The target was the sulfur carrier subunit of molybdopterin synthase from Marinomonas, and the starting design was a nanobody, numbered here sequentially along its chain. All structures and binding changes described below were computed, not observed in an experiment.

Target sequence: MAKIKVVYFASIKEMLGKDSEVIELDASLSVSDLKERLASQYAQPELASSKTKAAIDQEFARDGDIIDPLSVTEVAFFPPVTGG

Starting design: EVQLVESGGGLVEAGGSLRLSCVASGLTSSTRGMAWFRQVPGQEREFVSHIGLRSGRTYYADSVKGRFTISRDNAKNAMYLQMNELKPDDTAVYYCAAELRFSGYILSESGWDFWGQGTQVTVSS

Backbone model:
Amino acid sequence: MAKIKVVYFASIKEMLGKDSEVIELDASLSVSDLKERLASQYAQPELASSKTKAAIDQEFARDGDIIDPLSVTEVAFFPPVTGG
Amino acid sequence: EVQLVESGGGLVEAGGSLRLSCVASGLTSSTRGMAWFRQVPGQEREFVSHIGLRSGRTYYADSVKGRFTISRDNAKNAMYLQMNELKPDDTAVYYCAAELRFSGYILSESGWDFWGQGTQVTVSS
């Protein structure tokens, strides 16, 4: 039951219609698991694509990296090419 | 002011190895990451690898996964790229880059503020 901030950049922000939100997590999950959860929530399957890139606490992260809600404060999602 | 100096390039046979170095000066506590890019003449700089300066997390372009390893020595403000199983397609000028702060553009050369002058890697078949 910890809260993390999720920040969306560029086309991800436009796709979802918001630039950030706070979500509650009761357990650790991978970046890819969080993508799938959000893709289902917003009915936006592209959000779960491997082309959707992530950062944990402002540093680049891989799909298999673990988000521990007790230590992570922010996760960001962004496309592989921004503005283009 | 941030300065980045690459070294370690050269000519090597296909299947061989090289280790590139990037020594940085003037980095601040706000600097989040460093990366390697490479460029073939007439093309844009292509992302190769990234390392987070606080977390140590690494990220690799698909074309180099399993062959290249990025690492850092924070005491020397240095970043390294160990390149194994080199292929002729790896021939390029390799650039070290640093970002002032996370921008979301880290796979594109436009997302990086500071660049070295590059070091040539040539892989012969």
């Amino acid at each position: 039951m910890a809260k993390i901030k999720v920040v969306y950049f560029a086309s991800i922000k436009e796709m979802l219609g918001k630039d950030s939100e706070v979500i509650e997590l009761d357990a650790s999950l991978s970046v890819s698991d969080l993508k799938e959860r959000l893709a289902s929530q917003y009915a936006q399957p592209e959000l779960a694509s491997s082309k959707t890139k992530a950062a944990i606490d402002q540093e680049f992260a891989r799909d298999g990296d673990i988000i521990d809600p007790l230590s992570v404060t922010e996760v960001a999602f962004f496309p592989p090419v921004t503005g283009g | 002011e941030v300065q980045l100096v690459e070294s370690g390039g050269g000519l090597v046979e296909a299947g061989g190895s090289l280790r590139l170095s990037c020594v940085a000066s003037g980095l601040t506590s706000s600097t989040r990451g460093m990366a390697w890019f490479r460029q073939v003449p007439g093309q844009e700089r292509e992302f190769v690898s990234h390392i987070g300066l606080r977390s140590g997390r690494t990220y690799y372009a698909d074309s180099v996964k399993g062959r290249f390893t990025i690492s850092r020595d924070n005491a020397k403000n240095a970043m390294y790229l160990q390149m194994n199983e080199l292929k002729p397609d790896d021939t390029a000028v390799y650039y070290c880059a640093a970002e002032l702060r996370f921008s979301g553009y880290i796979l594109s050369e436009s997302g990086w503020d500071f660049w070295g002058q590059g070091t040539q890697v040539t892989v012969s078949s």

The nanobody sat on the target through two loops. In CDR2, Arg54, Ser55 and Arg57 hydrogen-bonded to the target's Glu59, while His50 and Tyr59 lay against its Phe60. In CDR3, Phe102 rested among the target's Phe9, Ala55, Gln58 and Phe78. The binder's Ile106 and Leu107 also met Phe60, and its Tyr105 reached Thr82 in the target's tail.

The first round put asparagine in place of Arg54 and valine in place of Tyr59. Compared with the starting design, this produced looser predicted binding. Arg54 had lain against the target's Glu59, while Tyr59 had hydrogen-bonded to its Lys53 and covered Phe60 and Arg62. Valine lacks both the reach and the hydroxyl for that role, but the variant had no reliable pose and either replacement could have been responsible.

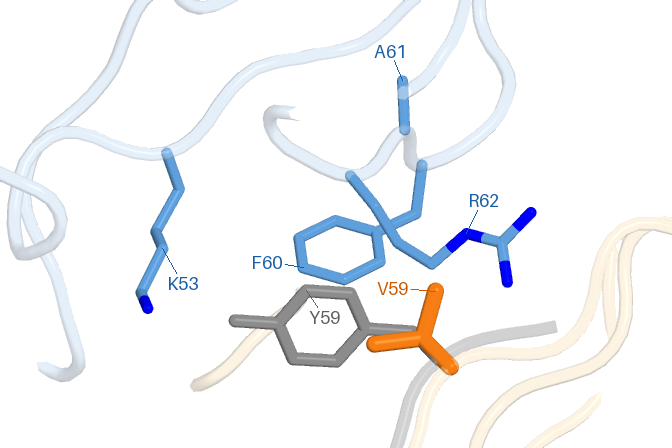
Valine in place of Tyr59 near the target's Lys53, Phe60, Ala61 and Arg62, with the old side chain gray, the new one orange and target residues blue. Each close-up shows one of several predicted models, with close polar atoms joined by dashes; the text goes by what most predictions agree on, which may be fewer bonds.

With phenylalanine in place of Ser55, proline in place of Gly104 and tryptophan in place of Tyr105, the target was predicted to find the binder a tighter partner. Phe55 gave up serine's side-chain hydrogen bond to the target's Glu59, but kept the backbone bond and packed against that residue. Gly104 had only grazed the target, whereas Pro104 met its Phe9 and Phe78, and Trp105 moved from Thr82 to Val81 and Gly84. The binder's Gly56 and Arg57 also gained backbone bonds to Glu59, although Arg57 lost other contacts. Added nonpolar contact and a stiffer CDR3 plausibly helped, and all three replacements were carried forward.

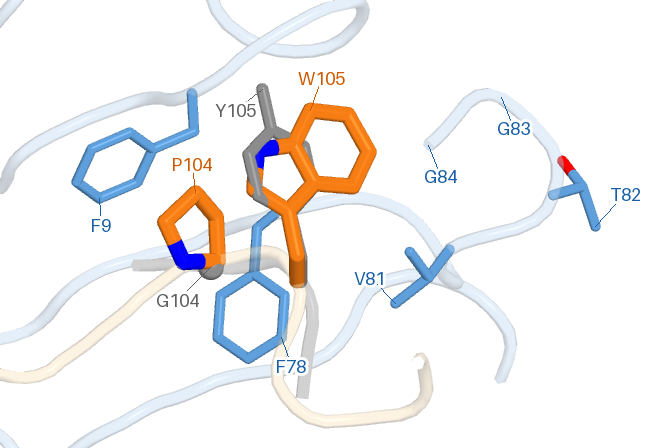
Proline in place of Gly104 and tryptophan in place of Tyr105, with the target's Phe9, Phe78 and Val81 to Gly84.

Next came valine in place of Thr58, alanine in place of Pro104 and aspartate in place of Ser108. Relative to the best design so far, predicted affinity was sharply lowered. No dependable pose emerged. Valine removed the hydroxyl of a threonine that had bonded to the target's Arg62, alanine offered Phe9 and Phe78 less surface, and aspartate brought charge near Val81. Their effects could not be separated.

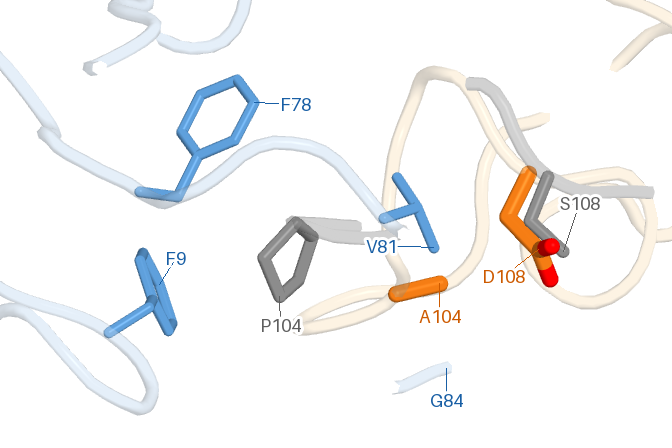
Alanine in place of Pro104 and aspartate in place of Ser108, laid onto the earlier pose beside the target's Phe9, Phe78, Val81 and Gly84.

The variant with glutamate in place of Leu100 and phenylalanine in place of Ser110 was predicted to be a stronger binder than the best design so far. Neither original residue had touched the target consistently, nor did Glu100, but the ring of Phe110 reached the target's Gly83. This small contact explained the gain only tentatively. Both replacements were kept.

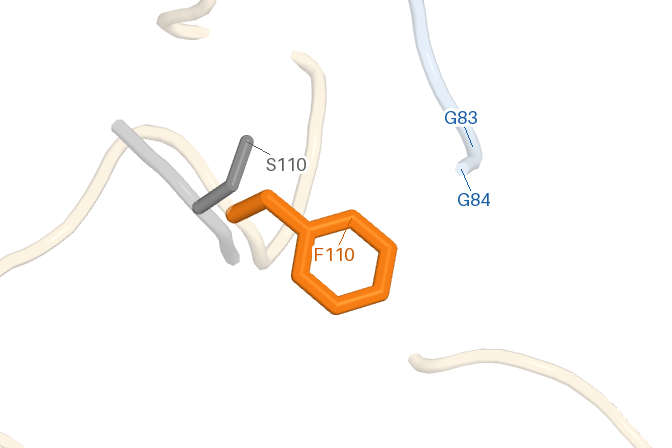
Phenylalanine in place of Ser110, with the target's Gly83 and Gly84.

Aspartate in place of Glu99, together with leucine in place of Ile106, made the modelled binder stick more tightly. Position 99 made no steady contact in either form. Ile106 had by then been touching only the target's Phe60, while Leu106 spanned Phe60 and Phe78, perhaps because branching farther from the backbone suited the space between the rings. The binder's Arg32 also came to rest on the target's Gln58, although Phe102 left Phe78 and Phe110 left Gly83. This became the best design so far.

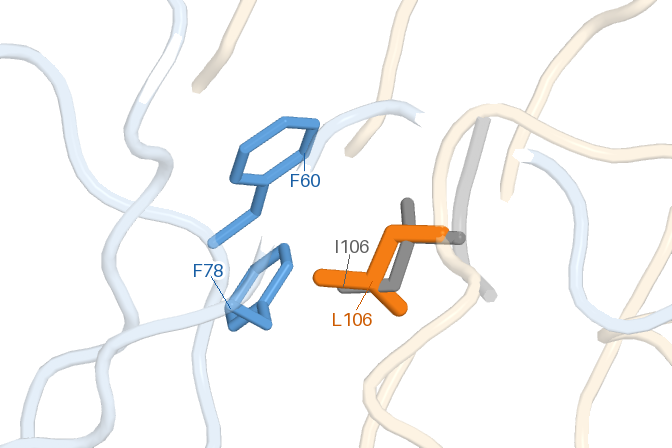
Leucine in place of Ile106, with the target's Phe60 and Phe78.

For the variant with alanine in place of Arg101 and methionine in place of Ser108, the interface was computed to bind far worse. Position 101 had no lasting contact before or after, and Met108 packed on the target's Val81 and Thr82, which serine had hardly reached. Elsewhere, however, the binder lost its contacts from Arg32 to Gln58, Phe47 to Phe60 and Tyr59 to Lys53. New packing at the edge may have come at the expense of the central fit.

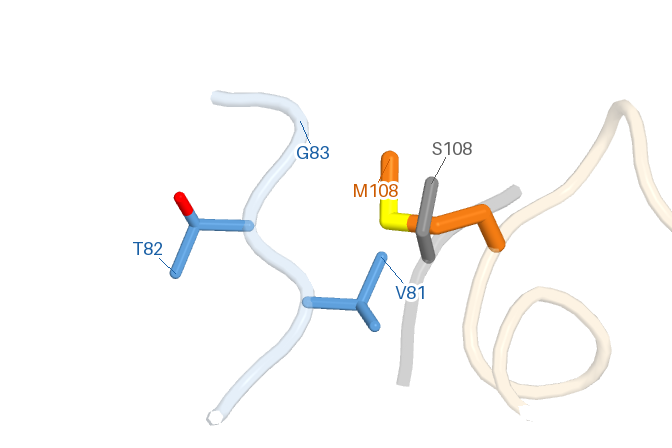
Methionine in place of Ser108, with the target's Val81, Thr82 and Gly83.

Tryptophan in place of Tyr59 and aspartate in place of Ser108, compared with the best design so far, produced much looser predicted binding. The pose became uncertain. Tyrosine had laid its ring along the target's Phe60, Ala61 and Arg62 while bonding to Lys53, an arrangement that a bulkier ring without a hydroxyl might not reproduce. Asp108, near the target's tail, was also a possible cause.

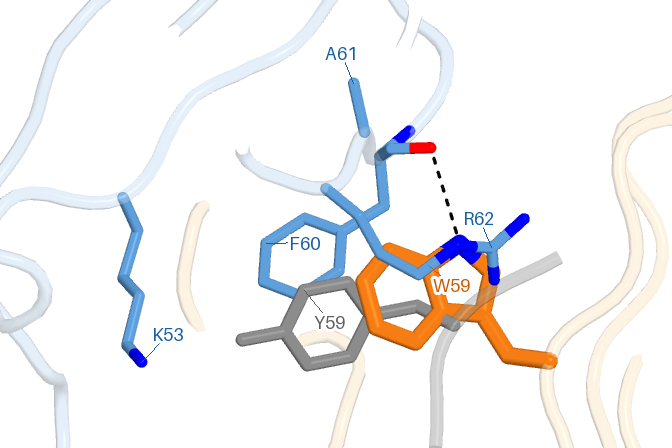
Tryptophan in place of Tyr59, with the target's Lys53, Phe60, Ala61 and Arg62.

Given glycine in place of Arg54 and tyrosine in place of Phe102, the binder was expected to be a far looser partner for the target. It found no convincing pose. Arg54 had bonded to the target's Glu59 through its backbone, which glycine could have made too flexible. Tyrosine added a hydroxyl to a ring that had nestled against the target's Phe9, Ala55 and Gln58, possibly with no room to spare.

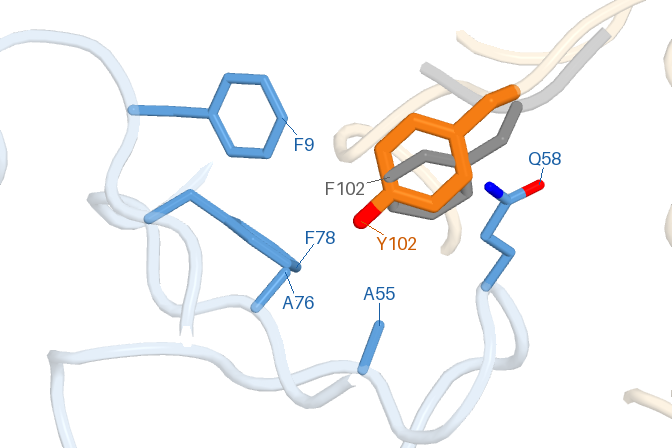
Tyrosine in place of Phe102, with the target's Phe9, Ala55, Gln58, Ala76 and Phe78.

The following round took isoleucine in place of Arg57 and tryptophan in place of Phe102. The computed affinity fell steeply, and no pose could be trusted. Arginine's long chain had lain along the target's Ile56 and Glu59, a reach isoleucine lacks, and tryptophan may have been too large for the site beside the target's Phe9.

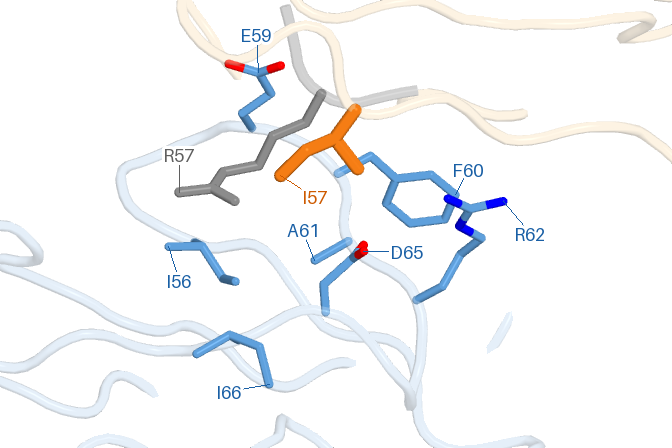
Isoleucine in place of Arg57, with the target's Ile56, Glu59 to Arg62, Asp65 and Ile66.

Versus the best design so far, the variant with leucine in place of Phe102 and histidine in place of Leu107 was predicted to be much the weaker binder. Its placement was unresolved. Leucine kept position 102 nonpolar but lost the flat ring that had met the target's Phe9. Histidine brought polarity to where Leu107 had fitted among the target's Lys53, Phe60 and Pro80.

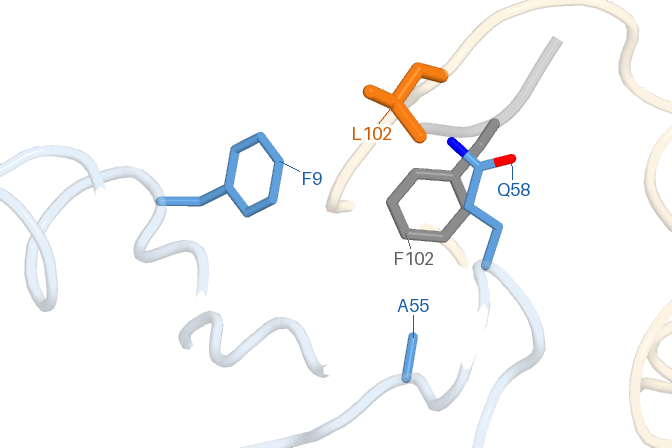
Leucine in place of Phe102, laid onto the earlier pose beside the target's Phe9, Ala55 and Gln58.

Alanine in place of Arg57 and asparagine in place of Thr58 made the binder stick far less tightly in the model. There was no credible pose. The original residues had made backbone hydrogen bonds to the target's Glu59 and Arg62, respectively. Such bonds can survive a replacement in principle, so the lost arginine packing or a change in loop shape may have mattered.

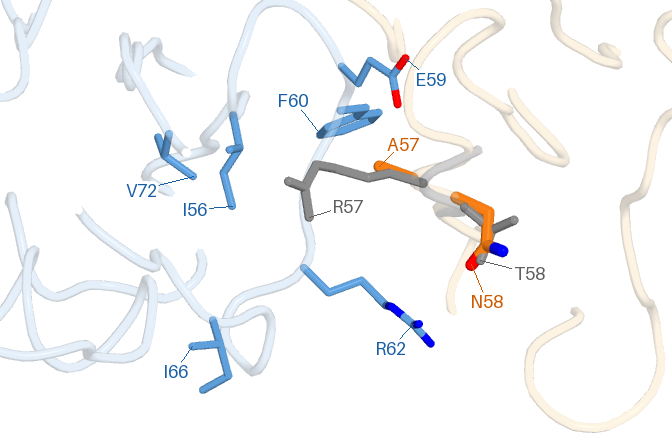
Alanine in place of Arg57 and asparagine in place of Thr58, laid onto the earlier pose near the target's Ile56, Glu59, Phe60 and Arg62.

With serine in place of Phe55 and tyrosine in place of Trp105, both returns to the starting residues, the interface was predicted to bind much worse. Ser55 regained its side-chain bond to the target's Glu59 but lost phenylalanine's packing on Asp57 and Glu59, and the backbone bonds from the binder's Gly56 and Arg57 disappeared. Tyr105 touched the target's Val81, whereas tryptophan had by then covered Thr82 and Gly83. The larger rings, as a pair, appeared to be worth more than the recovered polar contacts.

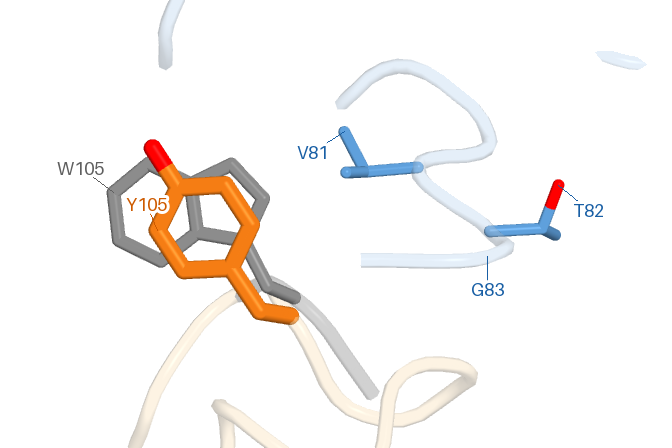
Tyrosine in place of Trp105, with the target's Val81, Thr82 and Gly83.

Tyrosine in place of His50, asparagine in place of Phe102 and phenylalanine in place of Pro104 together produced far looser predicted binding than the best design so far. No settled pose was found. His50 had adjoined the target's Phe60, and Pro104 its Phe9 and Phe78, so larger rings may have crowded both sites. Asparagine meanwhile left a small polar group facing Phe9.

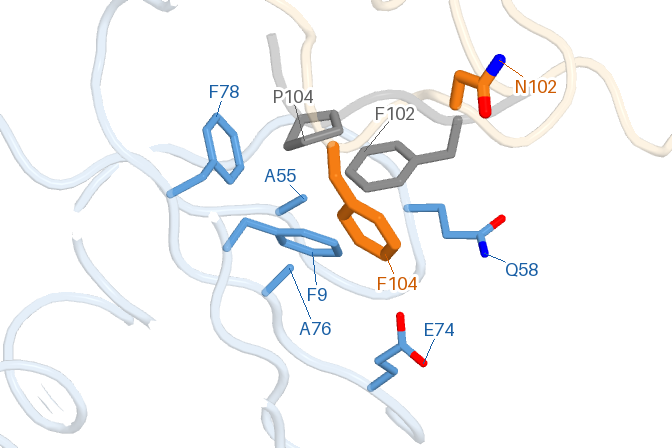
Phenylalanine in place of Pro104 and asparagine in place of Phe102, near the target's Phe9, Ala55, Gln58 and Phe78.

When the binder carried tyrosine in place of Trp105 and serine in place of Leu106, the target was expected to find it a much looser partner. Tyr105 again met the target's Val81 instead of Thr82 and Gly83. Ser106 retained Phe60 but no longer reached Phe78, and the binder's Leu107 slipped off Pro80. Phe102 picked up contacts with both target rings, yet these apparently could not compensate.

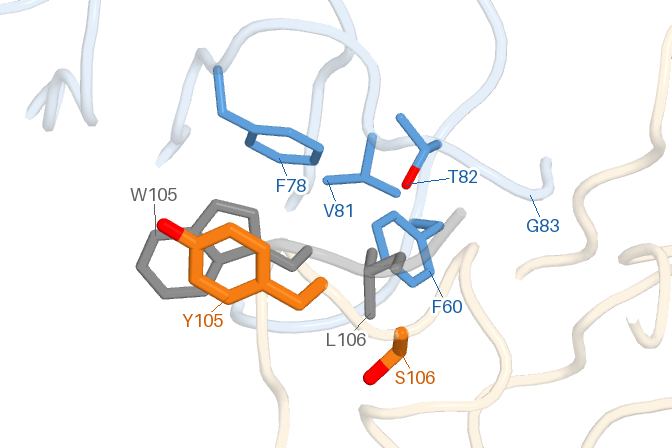
Tyrosine in place of Trp105 and serine in place of Leu106, with the target's Phe60, Phe78 and Val81 to Gly83.

Another round combined lysine in place of Pro104, tyrosine in place of Trp105 and serine in place of Phe110. Predicted affinity was greatly lowered. The binder shifted on the target: Lys104 only brushed Phe9, and Tyr105 left the tail for Phe9, Ala10 and Phe78, while position 110 still lacked steady contact. The binder's Arg57 gained a salt bridge to the target's Asp65, but Thr58 lost its bond to Arg62. A charged, flexible side chain was plausibly a poor substitute for proline on this aromatic patch.

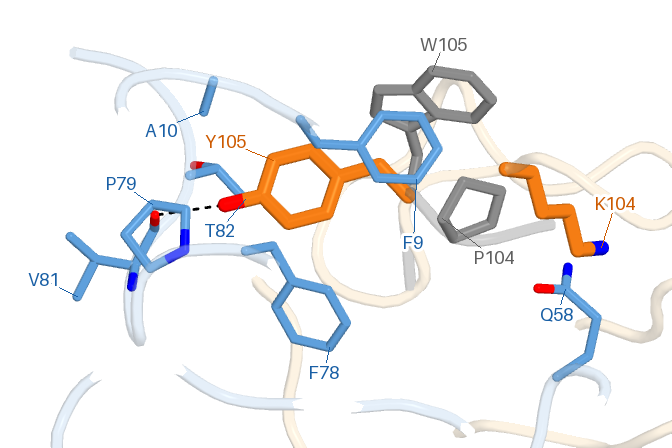
Lysine in place of Pro104 and tyrosine in place of Trp105, with the old binder laid onto the new pose near the target's Phe9, Ala10, Phe78 and Thr82.

The variant with tyrosine in place of Gly56 and asparagine in place of Tyr59 was, by prediction, a far weaker binder than the best design so far. Its pose was indeterminate. Gly56 had bonded to the target's Glu59 through its backbone, a close approach that a large side chain might obstruct. Asparagine could offer hydrogen bonds, but not tyrosine's broad cover of the target's Phe60, Ala61 and Arg62.

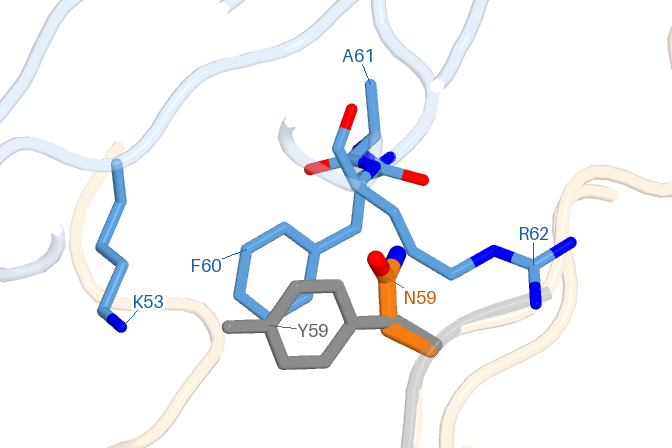
Asparagine in place of Tyr59, laid onto the earlier pose beside the target's Lys53, Phe60, Ala61 and Arg62.

Asparagine in place of Arg54 and tyrosine in place of Phe102 made the modelled binder hold on much less tightly. Again no pose was reliable. Asparagine is less flexible than the glycine tried earlier, which pointed toward the shared tyrosine beside the target's Phe9, although both variants also removed a positive charge near its Glu59.

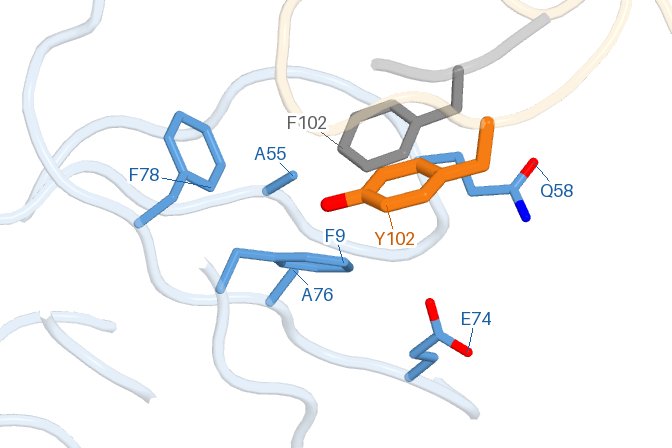
Tyrosine in place of Phe102, near the target's Phe9, Ala55, Gln58 and Phe78.

For tyrosine in place of Phe102 paired with aspartate in place of Ser108, the computed interface bound far worse. The pose was undefined even with Arg54 intact, strengthening the suspicion that the site among the target's Phe9, Ala55 and Gln58 disfavored a hydroxyl. However, Asp108, replacing a serine that had just skimmed the target's Thr82, had also accompanied poor predictions before.

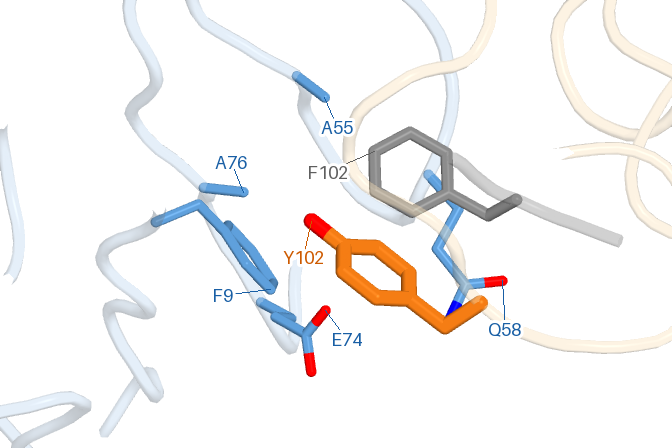
Tyrosine in place of Phe102, with the target's Phe9, Ala55, Gln58, Glu74 and Ala76.

The best design overall came from the fifth round and carried Phe55, Asp99, Glu100, Pro104, Trp105, Leu106 and Phe110. It was predicted to bind far better than the starting design, with a confidently modelled interface.

Final design: EVQLVESGGGLVEAGGSLRLSCVASGLTSSTRGMAWFRQVPGQEREFVSHIGLRFGRTYYADSVKGRFTISRDNAKNAMYLQMNELKPDDTAVYYCAADERFSPWLLSEFGWDFWGQGTQVTVSS

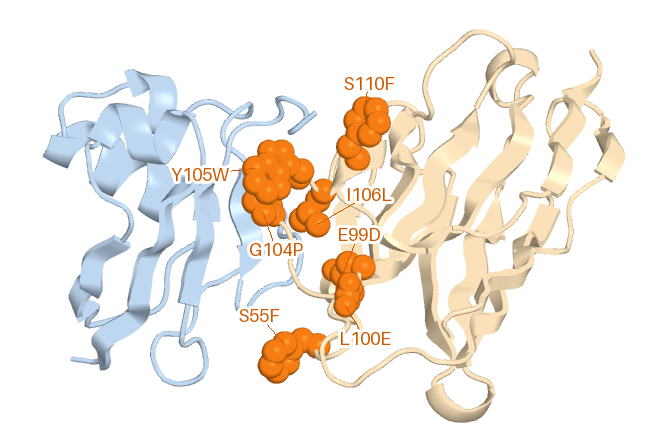
The final complex, with the target pale blue, the binder pale orange and side chains that differ from the start as orange spheres.

The predictions favored nonpolar cover for the target's Phe9, Phe60 and Phe78, supplied by phenylalanine at binder position 102, compact proline at 104 and leucines at 106 and 107, with Phe47 and His50 alongside and tryptophan at 105 on the tail. They also favored backbone hydrogen bonds from binder residues 54 to 58 to the target's Glu59 and Arg62. That stretch fared best with a ring at 55, glycine at 56 and arginines at 54 and 57, followed by Tyr59 bonding to the target's Lys53 and Arg32 from CDR1 meeting its Gln58.

The changes to avoid, on these predictions, were any departure from Phe102 or Tyr59, polar side chains at 104, 106 or 107, and charge or bulk at 108. Because replacements were always made in groups, these preferences remained inferences about each individual position.